User: The target is a post-transcriptional regulator from the Terrabacteria group.

Target sequence: MDFEFSSKEELYQRVKPALRAKAMELKRLGYSHIKENDVWNYLIETKWCKAHDLMLSDIVNDILRANNEKIDMYLKEKLNGDRTQYFDKNLEIL

Starting antibody Fv, with VH and VL each numbered sequentially: VH: QVQLQQSGPELVRPGASVKMSCKASGYTSTYLPAHWVKQRPGQALEWIGMIAMYDGEITLNQKFRGKATLNVDKSSNTAYMQLSSLTSEDSAVYYCARRNFFYNYWGQGTTLTVSS VL: DIQMTQSPASLSASVGETVTITCRASENIRRRLTWYQQKQGKSPQLLVYNANNLGEGVPSRFSGSGSGTQFSLKINSLQPEDFGGYFCQHTRTKVYTFGGGTKLEVK

Computed backbone of the complex, before any changes:
């Protein structure tokens, strides 16, 4: 049965427990600088940007299975390039 | 606010090629894929294809294979579409939209006129 | 490719009336349907995503419904600014087909 949500903000809140679990894994493994919204933005920009049909289970699985080193590389790339503009000027996304 | 600025109108001869651009400006939070849409005067919207800004991956409507070529410049947050072998059937407004599952922003359109 | 059949192609109505526009998909698209408004000479604007979610800033007099193959856009108590073009588009598969459009004109 298909899951539905009323907004992107509601979806974020529904998957927030998965984001929190991933952030705790990242902290335990030495990536304490990577926060919940960093995981979310990484997936939006690198994986979900191409998605045309997502189920809740797909989103939860993508969060929990995201590669920690790739998230870290994504953040380092954004810090060295457009990260200041991305985070400082567009924090309203979540 | 995200703003999409498309390149200006084009008047070209049949058989020529044209390249259009779509630049995102403002405080864009992600590198949203660029979608291209054709609309002839008084007619419906027609989806041409999309290109992912992050890695350049293209999905193209089969109708436009050989007609439309999509490219990106990630550093300038600009998407490009080239139309080749132009005919009068290609005269239309071409829209760029930056969208994914969650976001949906549109440019102002680029008018292409193909005349002899 | 999934075909989208939109009806009616044109519709005349008065301010204050309620109108309904429909889209039918040639196969199951679940709830992956988007509605756009396009005023004369302007680019499309998002109204409804995922069949029934209002876009940001869209007045509550707009509502979307449906799933599977049949979808509707309802506009309660039409306002002068609501006249113009309306389009549906599916986002279920890789080719994002549009419906043929509906022109909503003042009677």
């Amino acid at each position: 049965m298909d899951f539905e949500f009323s907004s992107k903000e509601e979806l974020y809140q529904r998957v927030k427990p998965a984001l929190r679990a991933k952030a705790m894994e990242l902290k335990r493994l030495g990536y304490s600088h990577i926060k919940e919204n960093d995981v979310w933005n990484y997936l939006i920009e690198t994986k979900w940007c191409k998605a045309h049909d997502l189920m809740l289970s797909d989103i939860v699985n993508d969060i929990l299975r995201a590669n920690n080193e790739k998230i870290d590389m994504y953040l380092k790339e954004k810090l060295n390039g457009d990260r200041t503009q991305y985070f400082d000027k567009n924090l309203e996304i979540l | 606010q995200v703003q999409l600025q498309q390149s200006g109108p084009e008047l070209v001869r049949p058989g020529a090629s044209v390249k259009m651009s779509c630049k995102a400006s403002g405080y864009t939070s992600t590198y949203l894929p660029a979608h291209w849409v054709k609309q002839r005067p008084g007619q419906a919207l027609e989806w041409i294809g999309m290109i992912a800004m992050y890695d350049g991956e293209i999905t193209l409507n089969q109708k436009f294979r050989g007609k439309a070529t999509l490219n990106v410049d990630k550093s300038s947050n600009t998407a490009y579409m080239q139309l080749s072998s132009l005919t009068s059937e290609d005269s239309a407004v071409y829209y760029c939209a930056r969208r994914n599952f969650f976001y949906n922003y549109w440019g102002q359109g680029t008018t292409l006129t193909v005349s002899s | 490719d999934i075909q989208m059949t939109q009806s009616p192609a044109s519709l005349s109505a008065s301010v204050g009336e309620t109108v309904t526009i429909t889209c039918r998909a040639s196969e199951n698209i679940r709830r992956r349907l988007t509605w756009y408004q396009q005023k004369q000479g302007k680019s499309p604007q998002l109204l409804v995503y995922n069949a029934n979610n209002l876009g940001e800033g869209v007045p509550s007099r707009f509502s979307g419904s449906g799933s599977g193959t049949q979808f509707s856009l309802k506009i309660n108590s039409l306002q002068p600014e609501d006249f113009g073009g309306y389009f549906c588009q599916h986002t279920r598969t890789k080719v994002y087909t549009f419906g043929g459009g509906t022109k909503l004109e003042v009677k």

Advisor: All structures and outcomes here are computed predictions, with no binding measurements behind them.

User: What does VH Ser29Phe + VH Thr30Lys + VH Phe102Trp do?

Advisor: The modelled interaction gets much stronger, and this mutant becomes the best design so far. In CDR-H1, where neither old residue had a steady contact, VH Phe29 reaches target Leu94 and the VH Lys30 backbone hydrogen-bonds to target Glu45. In CDR-H3, VH Trp102 keeps the phenylalanine's contacts with target Phe5, Lys8, Leu11, Trp40 and Ile44. Its larger ring may cover this mostly nonpolar patch better, but no change can be credited alone.

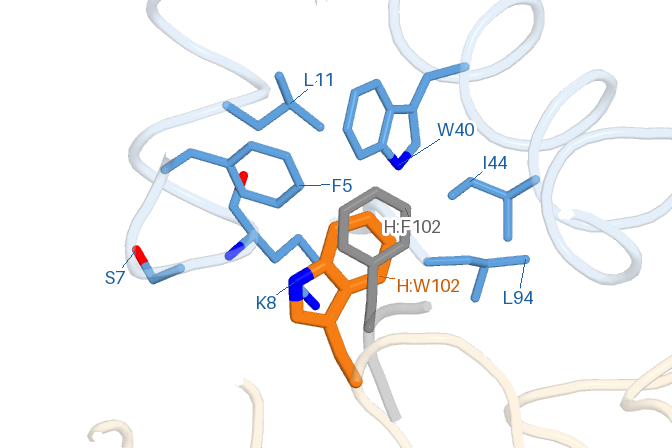
VH Phe102Trp beside target Phe5, Trp40 and Ile44, with the old side chain gray, the new one orange and target residues blue. These views use one predicted model apiece and draw its polar contacts as dashes; the text goes by what most predictions agree on, which may be fewer bonds.

User: And VH Phe29Ser + VH Phe101Ile + VH Trp102Phe?

Advisor: This mutant ranks far worse. VH Ser29 lets go of target Leu94, VH Ile101 in CDR-H3 keeps target Phe5 but loses Leu54, and VH Phe102 no longer reaches target Trp40 or Ile44. Every side chain shrinks, so reduced nonpolar contact is a plausible cause.

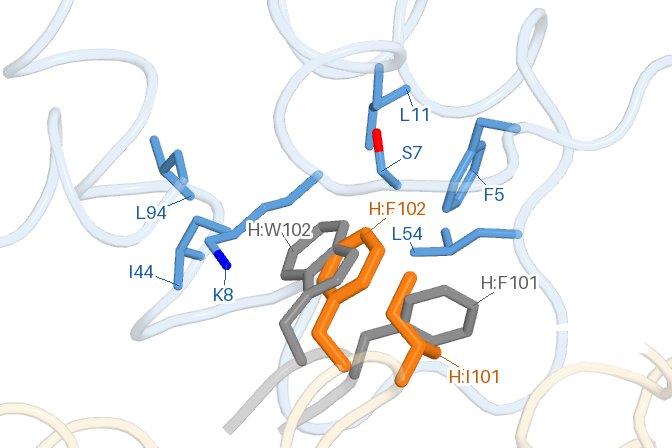
VH Trp102Phe + VH Phe101Ile near target Phe5, Ile44 and Leu54.

User: How does VH Tyr103Glu + VL Lys94His fare?

Advisor: It is predicted to stabilize the complex and is carried forward. In CDR-H3, VH Glu103 trades the tyrosine's hydrogen bond to target Lys8 for a salt bridge, giving up target Leu94. Either residue at VL 94, in CDR-L3, only grazes target His52. The charge pairing may help, though the pose also shifts, bringing VH Phe101 and VH Trp102 against target Met1.

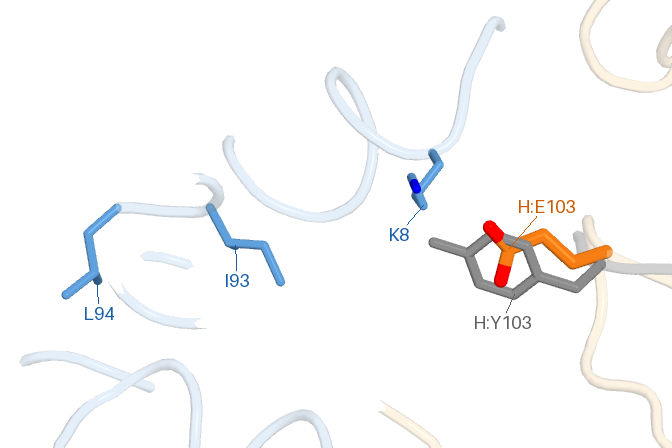
VH Tyr103Glu near target Lys8 and Leu94.

User: What about VH Tyr31Phe + VH Arg99Phe + VL Arg30Asn?

Advisor: The modelled interaction gets weaker. VH Phe31 in CDR-H1 keeps the tyrosine's packing but loses its hydrogen bond to the target Glu77 backbone. VH 99 in CDR-H3 hardly meets the target either way. In CDR-L1, VL Arg30's salt bridges to target Asp2 and Asp53 give way to a hydrogen bond to Asp2, and a neutral amide probably suits these acids less well.

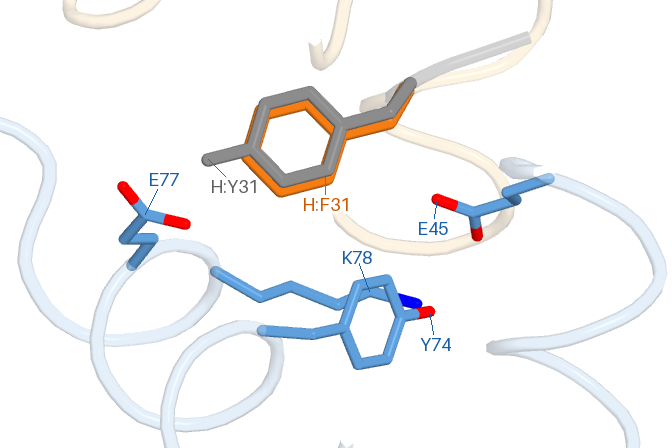
VH Tyr31Phe among target Glu45, Tyr74, Glu77 and Lys78.

User: What happens with VH Lys30Gln + VH Pro33Ser + VH Trp102Gln?

Advisor: The combination is predicted to be strongly deleterious, and the pose moves. VH Gln30 loses the lysine's contact with target Lys78, while VH Ser33 in CDR-H1 stays against target Cys49 and adds a hydrogen bond to its backbone. VH Gln102 keeps only target Lys8, abandoning Met1, Phe5, Trp40 and Ile44. A smaller, polar side chain seems a poor match for that surface.

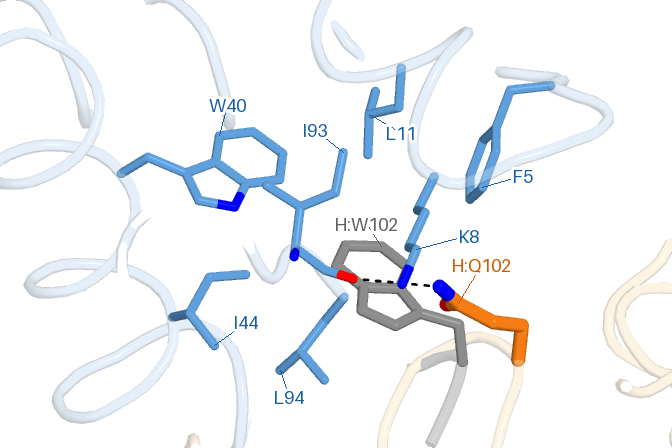
VH Trp102Gln near target Lys8, Trp40 and Ile44.

User: And VH Tyr54His + VH Trp102Tyr + VL Thr91Lys?

Advisor: It ranks far worse, and the prediction cannot place the antibody reliably. Beforehand, VH Tyr54 in CDR-H2 rests on target Thr46 and Tyr74, VH Trp102 covers the Trp40 patch, and VL Thr91 in CDR-L3 just brushes target His52. Without dependable new contacts, the cause stays open.

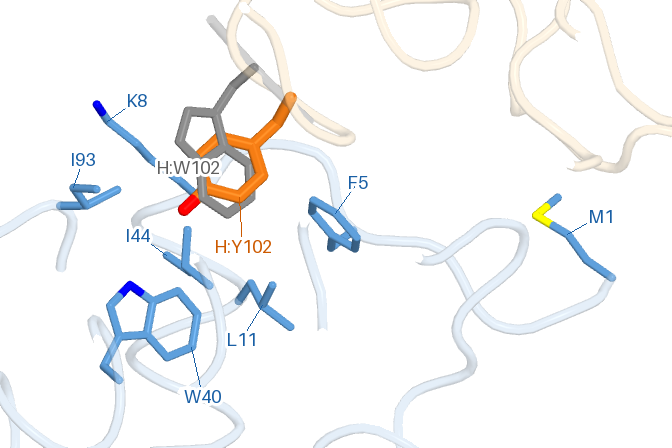
VH Trp102Tyr with target Phe5, Trp40 and Ile44.

User: How about VH Tyr31Phe + VH Ile58Thr + VL Asn52Lys?

Advisor: This mutant ranks better and becomes the best design so far. VH Phe31 keeps its backbone hydrogen bond to target Glu45 and lies against Glu45, Tyr74, Glu77 and Lys78. In CDR-L2, VL Lys52 forms a salt bridge with target Glu4, where asparagine had no lasting contact. VH 58 in CDR-H2 has no steady partner before or after. The added charge pair is a possible explanation, but it is not isolated.

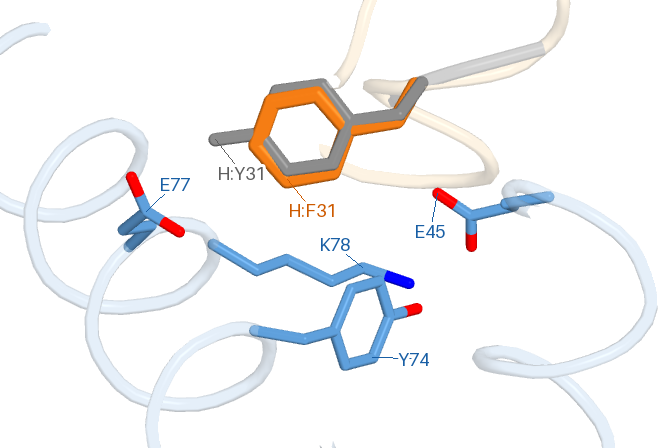
VH Tyr31Phe beside target Glu45, Tyr74, Glu77 and Lys78.

User: What does VH Tyr27Asn + VH Lys30Gly + VH Phe31Tyr do?

Advisor: It is predicted to destabilize the complex greatly. VH Asn27 loses the ring's contacts with target Asp82 and Tyr86, and VH Gly30 gives up light contacts around target Lys78. In a shifted pose, VH Tyr31 meets target Ile44 and Glu45, leaving Tyr74, Glu77 and Lys78. Removing bulk may loosen CDR-H1's hold on this helical surface.

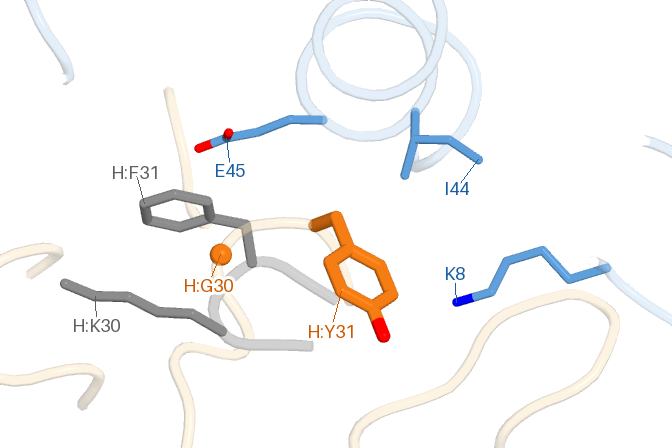
VH Phe31Tyr + VH Lys30Gly near target Ile44 and Glu45, with the old binder laid onto the new pose.

User: And VL Arg31Ser + VL Arg32Tyr + VL Arg92Val?

Advisor: The modelled interaction weakens. In CDR-L1, VL Ser31 still touches target Glu4, now with a hydrogen bond, and VL Tyr32 bonds to the target Phe3 backbone. However, the salt bridges from VL Arg32 to target Asp2 and from VL Arg92, in CDR-L3, to target Asp53 disappear. These acidic loops appear to prefer positive partners.

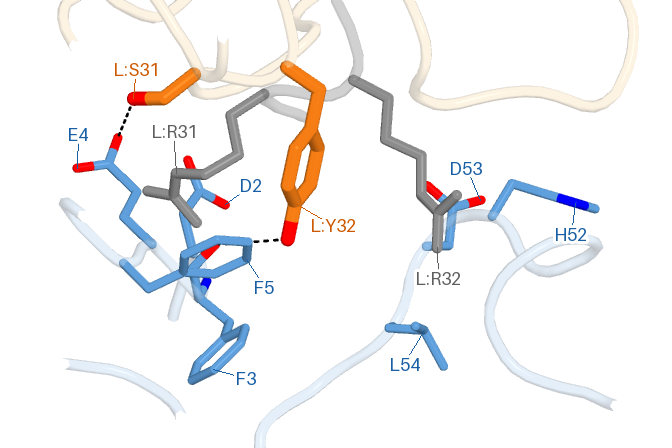
VL Arg32Tyr + VL Arg31Ser near target Asp2, Phe3 and Glu4.

User: What comes of VH Phe31Tyr + VH Trp102Phe + VL Arg31Asn?

Advisor: The mutant ranks much worse. VH Tyr31 loses target Glu77, Lys78 and the backbone hydrogen bond to Glu45. VH Phe102 keeps target Trp40 and Ile44 but exchanges Met1 for Phe5 and Leu11, while VL Asn31 moves from target Glu4 toward Asp2. Phenylalanine still reaches the nonpolar patch, so the cost may lie in the accompanying shift of pose.

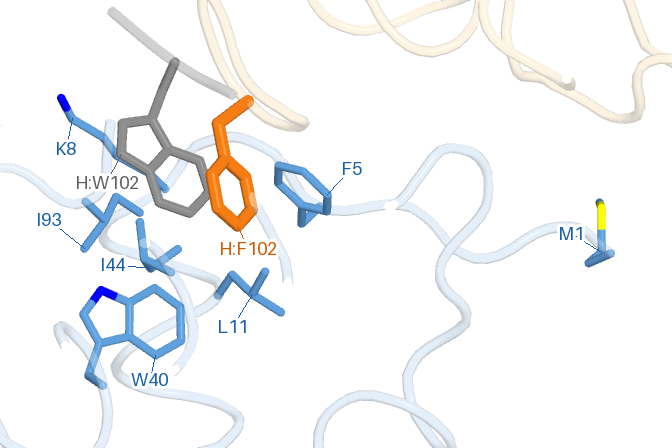
VH Trp102Phe near target Met1, Phe5, Trp40 and Ile44.

User: How does VH Tyr54Phe + VH Phe101Ile + VL Glu56Arg do?

Advisor: The modelled interaction gets far weaker, with an altered pose. Lacking the hydroxyl, VH Phe54 cannot hydrogen-bond to target Glu77 and retains only Thr46. VH Ile101 leaves target Met1, Trp48, Cys49 and Leu54 for Phe5. In CDR-L2, VL Arg56 loses the glutamate's salt bridge to target Lys8, which may now repel it. Any of these could contribute.

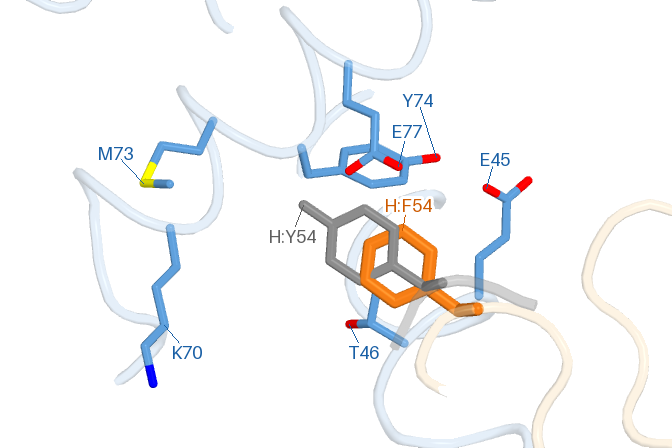
VH Tyr54Phe near target Thr46, Tyr74 and Glu77.

User: What about VH Phe29Tyr + VH Phe31Tyr?

Advisor: The pair is predicted to be neutral, so the best design so far stands. Either ring at VH 29 only skims target Asn41, Glu45 and Lys78. VH Tyr31 keeps the phenylalanine's contacts except target Glu77. Both sites seem to accommodate a hydroxyl.

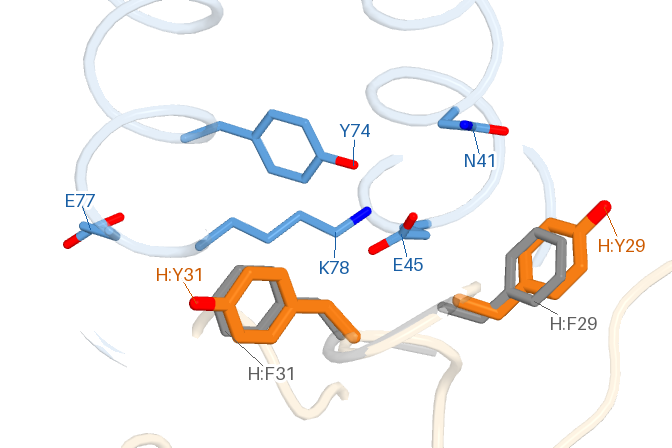
VH Phe31Tyr + VH Phe29Tyr near target Asn41, Glu45 and Lys78.

User: And VH Lys30Asn + VH Asp55Tyr?

Advisor: This is predicted to be deleterious. VH Asn30 keeps only a glancing contact with target Glu45, where lysine reached further. In CDR-H2, VH Tyr55 leans on target Thr46 but forfeits the aspartate's salt bridge to target Lys50. The new packing probably does not make up for that charge pair.

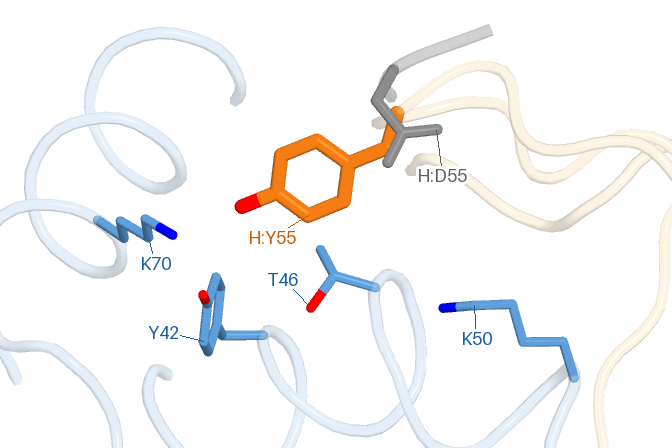
VH Asp55Tyr near target Thr46 and Lys50.

User: What happens with VH Phe29Asn + VL Asn50Leu?

Advisor: The complex is predicted to be strongly destabilized. VH Asn29 replaces light contacts with a hydrogen bond to target Asp82. In CDR-L2, VL Leu50 touches target Phe5 but cannot reproduce the asparagine's hydrogen bonds to the target Met1 and Phe3 backbone. VH Phe101 and VH Trp102 also lose target Met1, suggesting that the amide helps position the target's N-terminus.

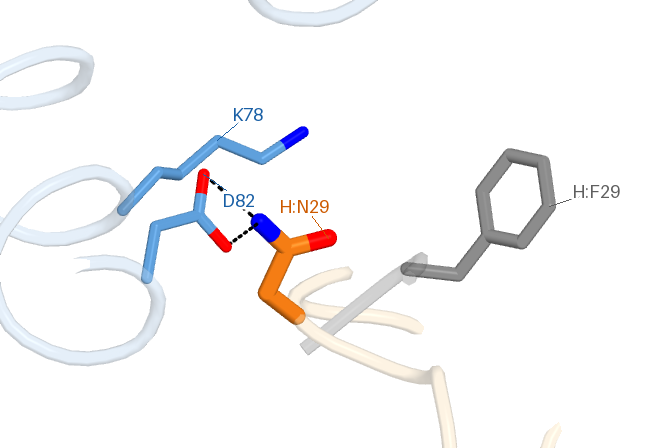
VH Phe29Asn near target Lys78 and Asp82, with the old binder laid onto the new pose.

User: How about VH Phe101Ile + VL Asn53Val?

Advisor: It ranks worse. VH Ile101 holds target Met1 and Trp48 but falls short of Cys49 and Leu54. In CDR-L2, VL Val53 merely rests against target Phe5 and Ser6, whose backbone the asparagine hydrogen-bonded. Both the shorter reach and the lost polar bonds could matter.

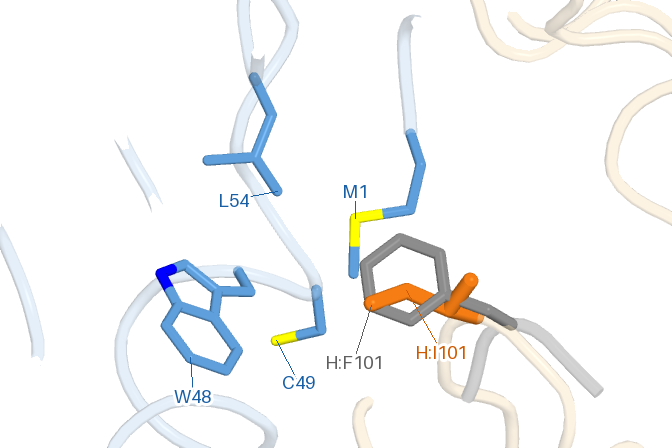
VH Phe101Ile beside target Met1, Trp48, Cys49 and Leu54.

User: And VH Phe31Tyr + VL Lys52Asn + VL His94Lys?

Advisor: It ranks about the same and is not carried forward. VH Tyr31 regains its hydrogen bond to the target Glu77 backbone, and VL 94 remains marginal. The salt bridges from VL Lys52 to target Glu4 and from VH Glu103 to target Lys8 vanish, while CDR-H1 gains backbone hydrogen bonds to target Lys78 and Gln85. Neither bridge seems essential, so the contacts do not fully explain the earlier gains.

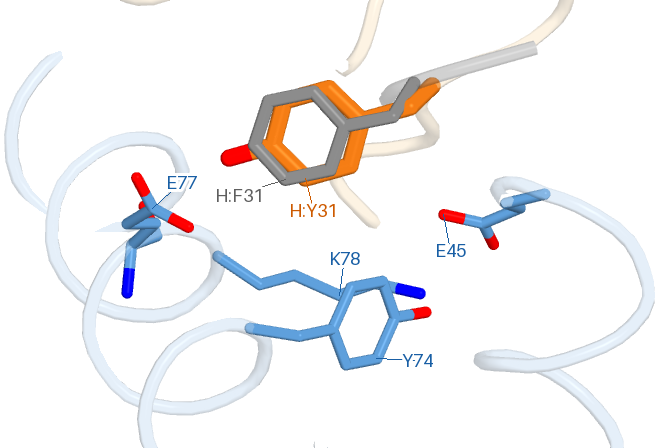
VH Phe31Tyr among target Glu45, Tyr74, Glu77 and Lys78.

User: What does VL Asn53Tyr + VL Thr93Pro do?

Advisor: The modelled interaction is weaker. VL Tyr53 lies against target Phe5 and Ser6, but hydrogen-bonds only to the Phe5 backbone. In CDR-L3, VL Pro93 keeps the backbone hydrogen bond to target His52 and adds contact with Ala51, while VL Arg32 loses His52. Again, extra packing may not compensate for lost hydrogen bonds.

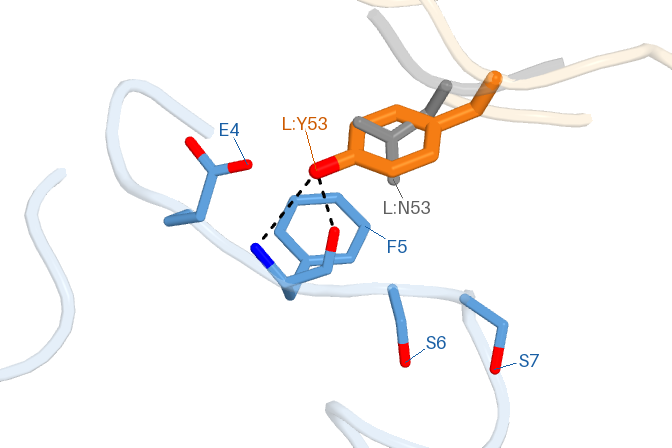
VL Asn53Tyr beside target Phe5 and Ser6.

User: Which design is best overall, and what does this target want?

Advisor: The best carries VH Ser29Phe + VH Thr30Lys + VH Tyr31Phe + VH Ile58Thr + VH Phe102Trp + VH Tyr103Glu + VL Asn52Lys + VL Lys94His. It ranks far better than the start, with a confidently predicted interface.

Its sequence: VH: QVQLQQSGPELVRPGASVKMSCKASGYTFKFLPAHWVKQRPGQALEWIGMIAMYDGETTLNQKFRGKATLNVDKSSNTAYMQLSSLTSEDSAVYYCARRNFWENYWGQGTTLTVSS VL: DIQMTQSPASLSASVGETVTITCRASENIRRRLTWYQQKQGKSPQLLVYNAKNLGEGVPSRFSGSGSGTQFSLKINSLQPEDFGGYFCQHTRTHVYTFGGGTKLEVK

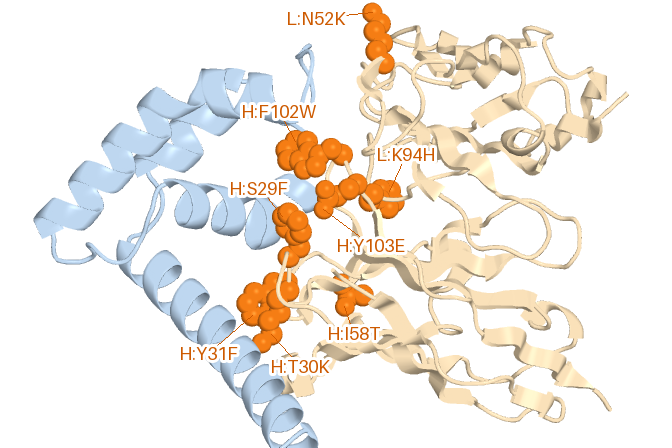
The whole final complex, with the target pale blue, the binder pale orange and side chains that differ from the start as orange spheres.

Every mutant combines changes, so preferences at individual positions are inferences. The predictions favor large aromatics in CDR-H3: VH Trp102 against target Trp40 and Ile44, and VH Phe101 against target Trp48, Cys49 and Leu54. They also favor rings along the target's helices, with tyrosine at VH 27 and 54 and either phenylalanine or tyrosine at VH 29 and 31.

Around these, they favor complementary charges: arginines at VL 30, 31, 32 and 92 facing target Asp2, Glu4 and Asp53, acids at VH 55 and 57 facing target Lys50, and acids at VL 56 and perhaps VH 103 facing target Lys8. Asparagines at VL 50 and 53 suit the target's N-terminal backbone. The predictions argue against shrinking the CDR-H3 rings, shortening VH Lys30, removing the VL arginines, neutralizing VH Asp55, reversing the charge at VL 56, or trading those asparagines for hydrophobic side chains.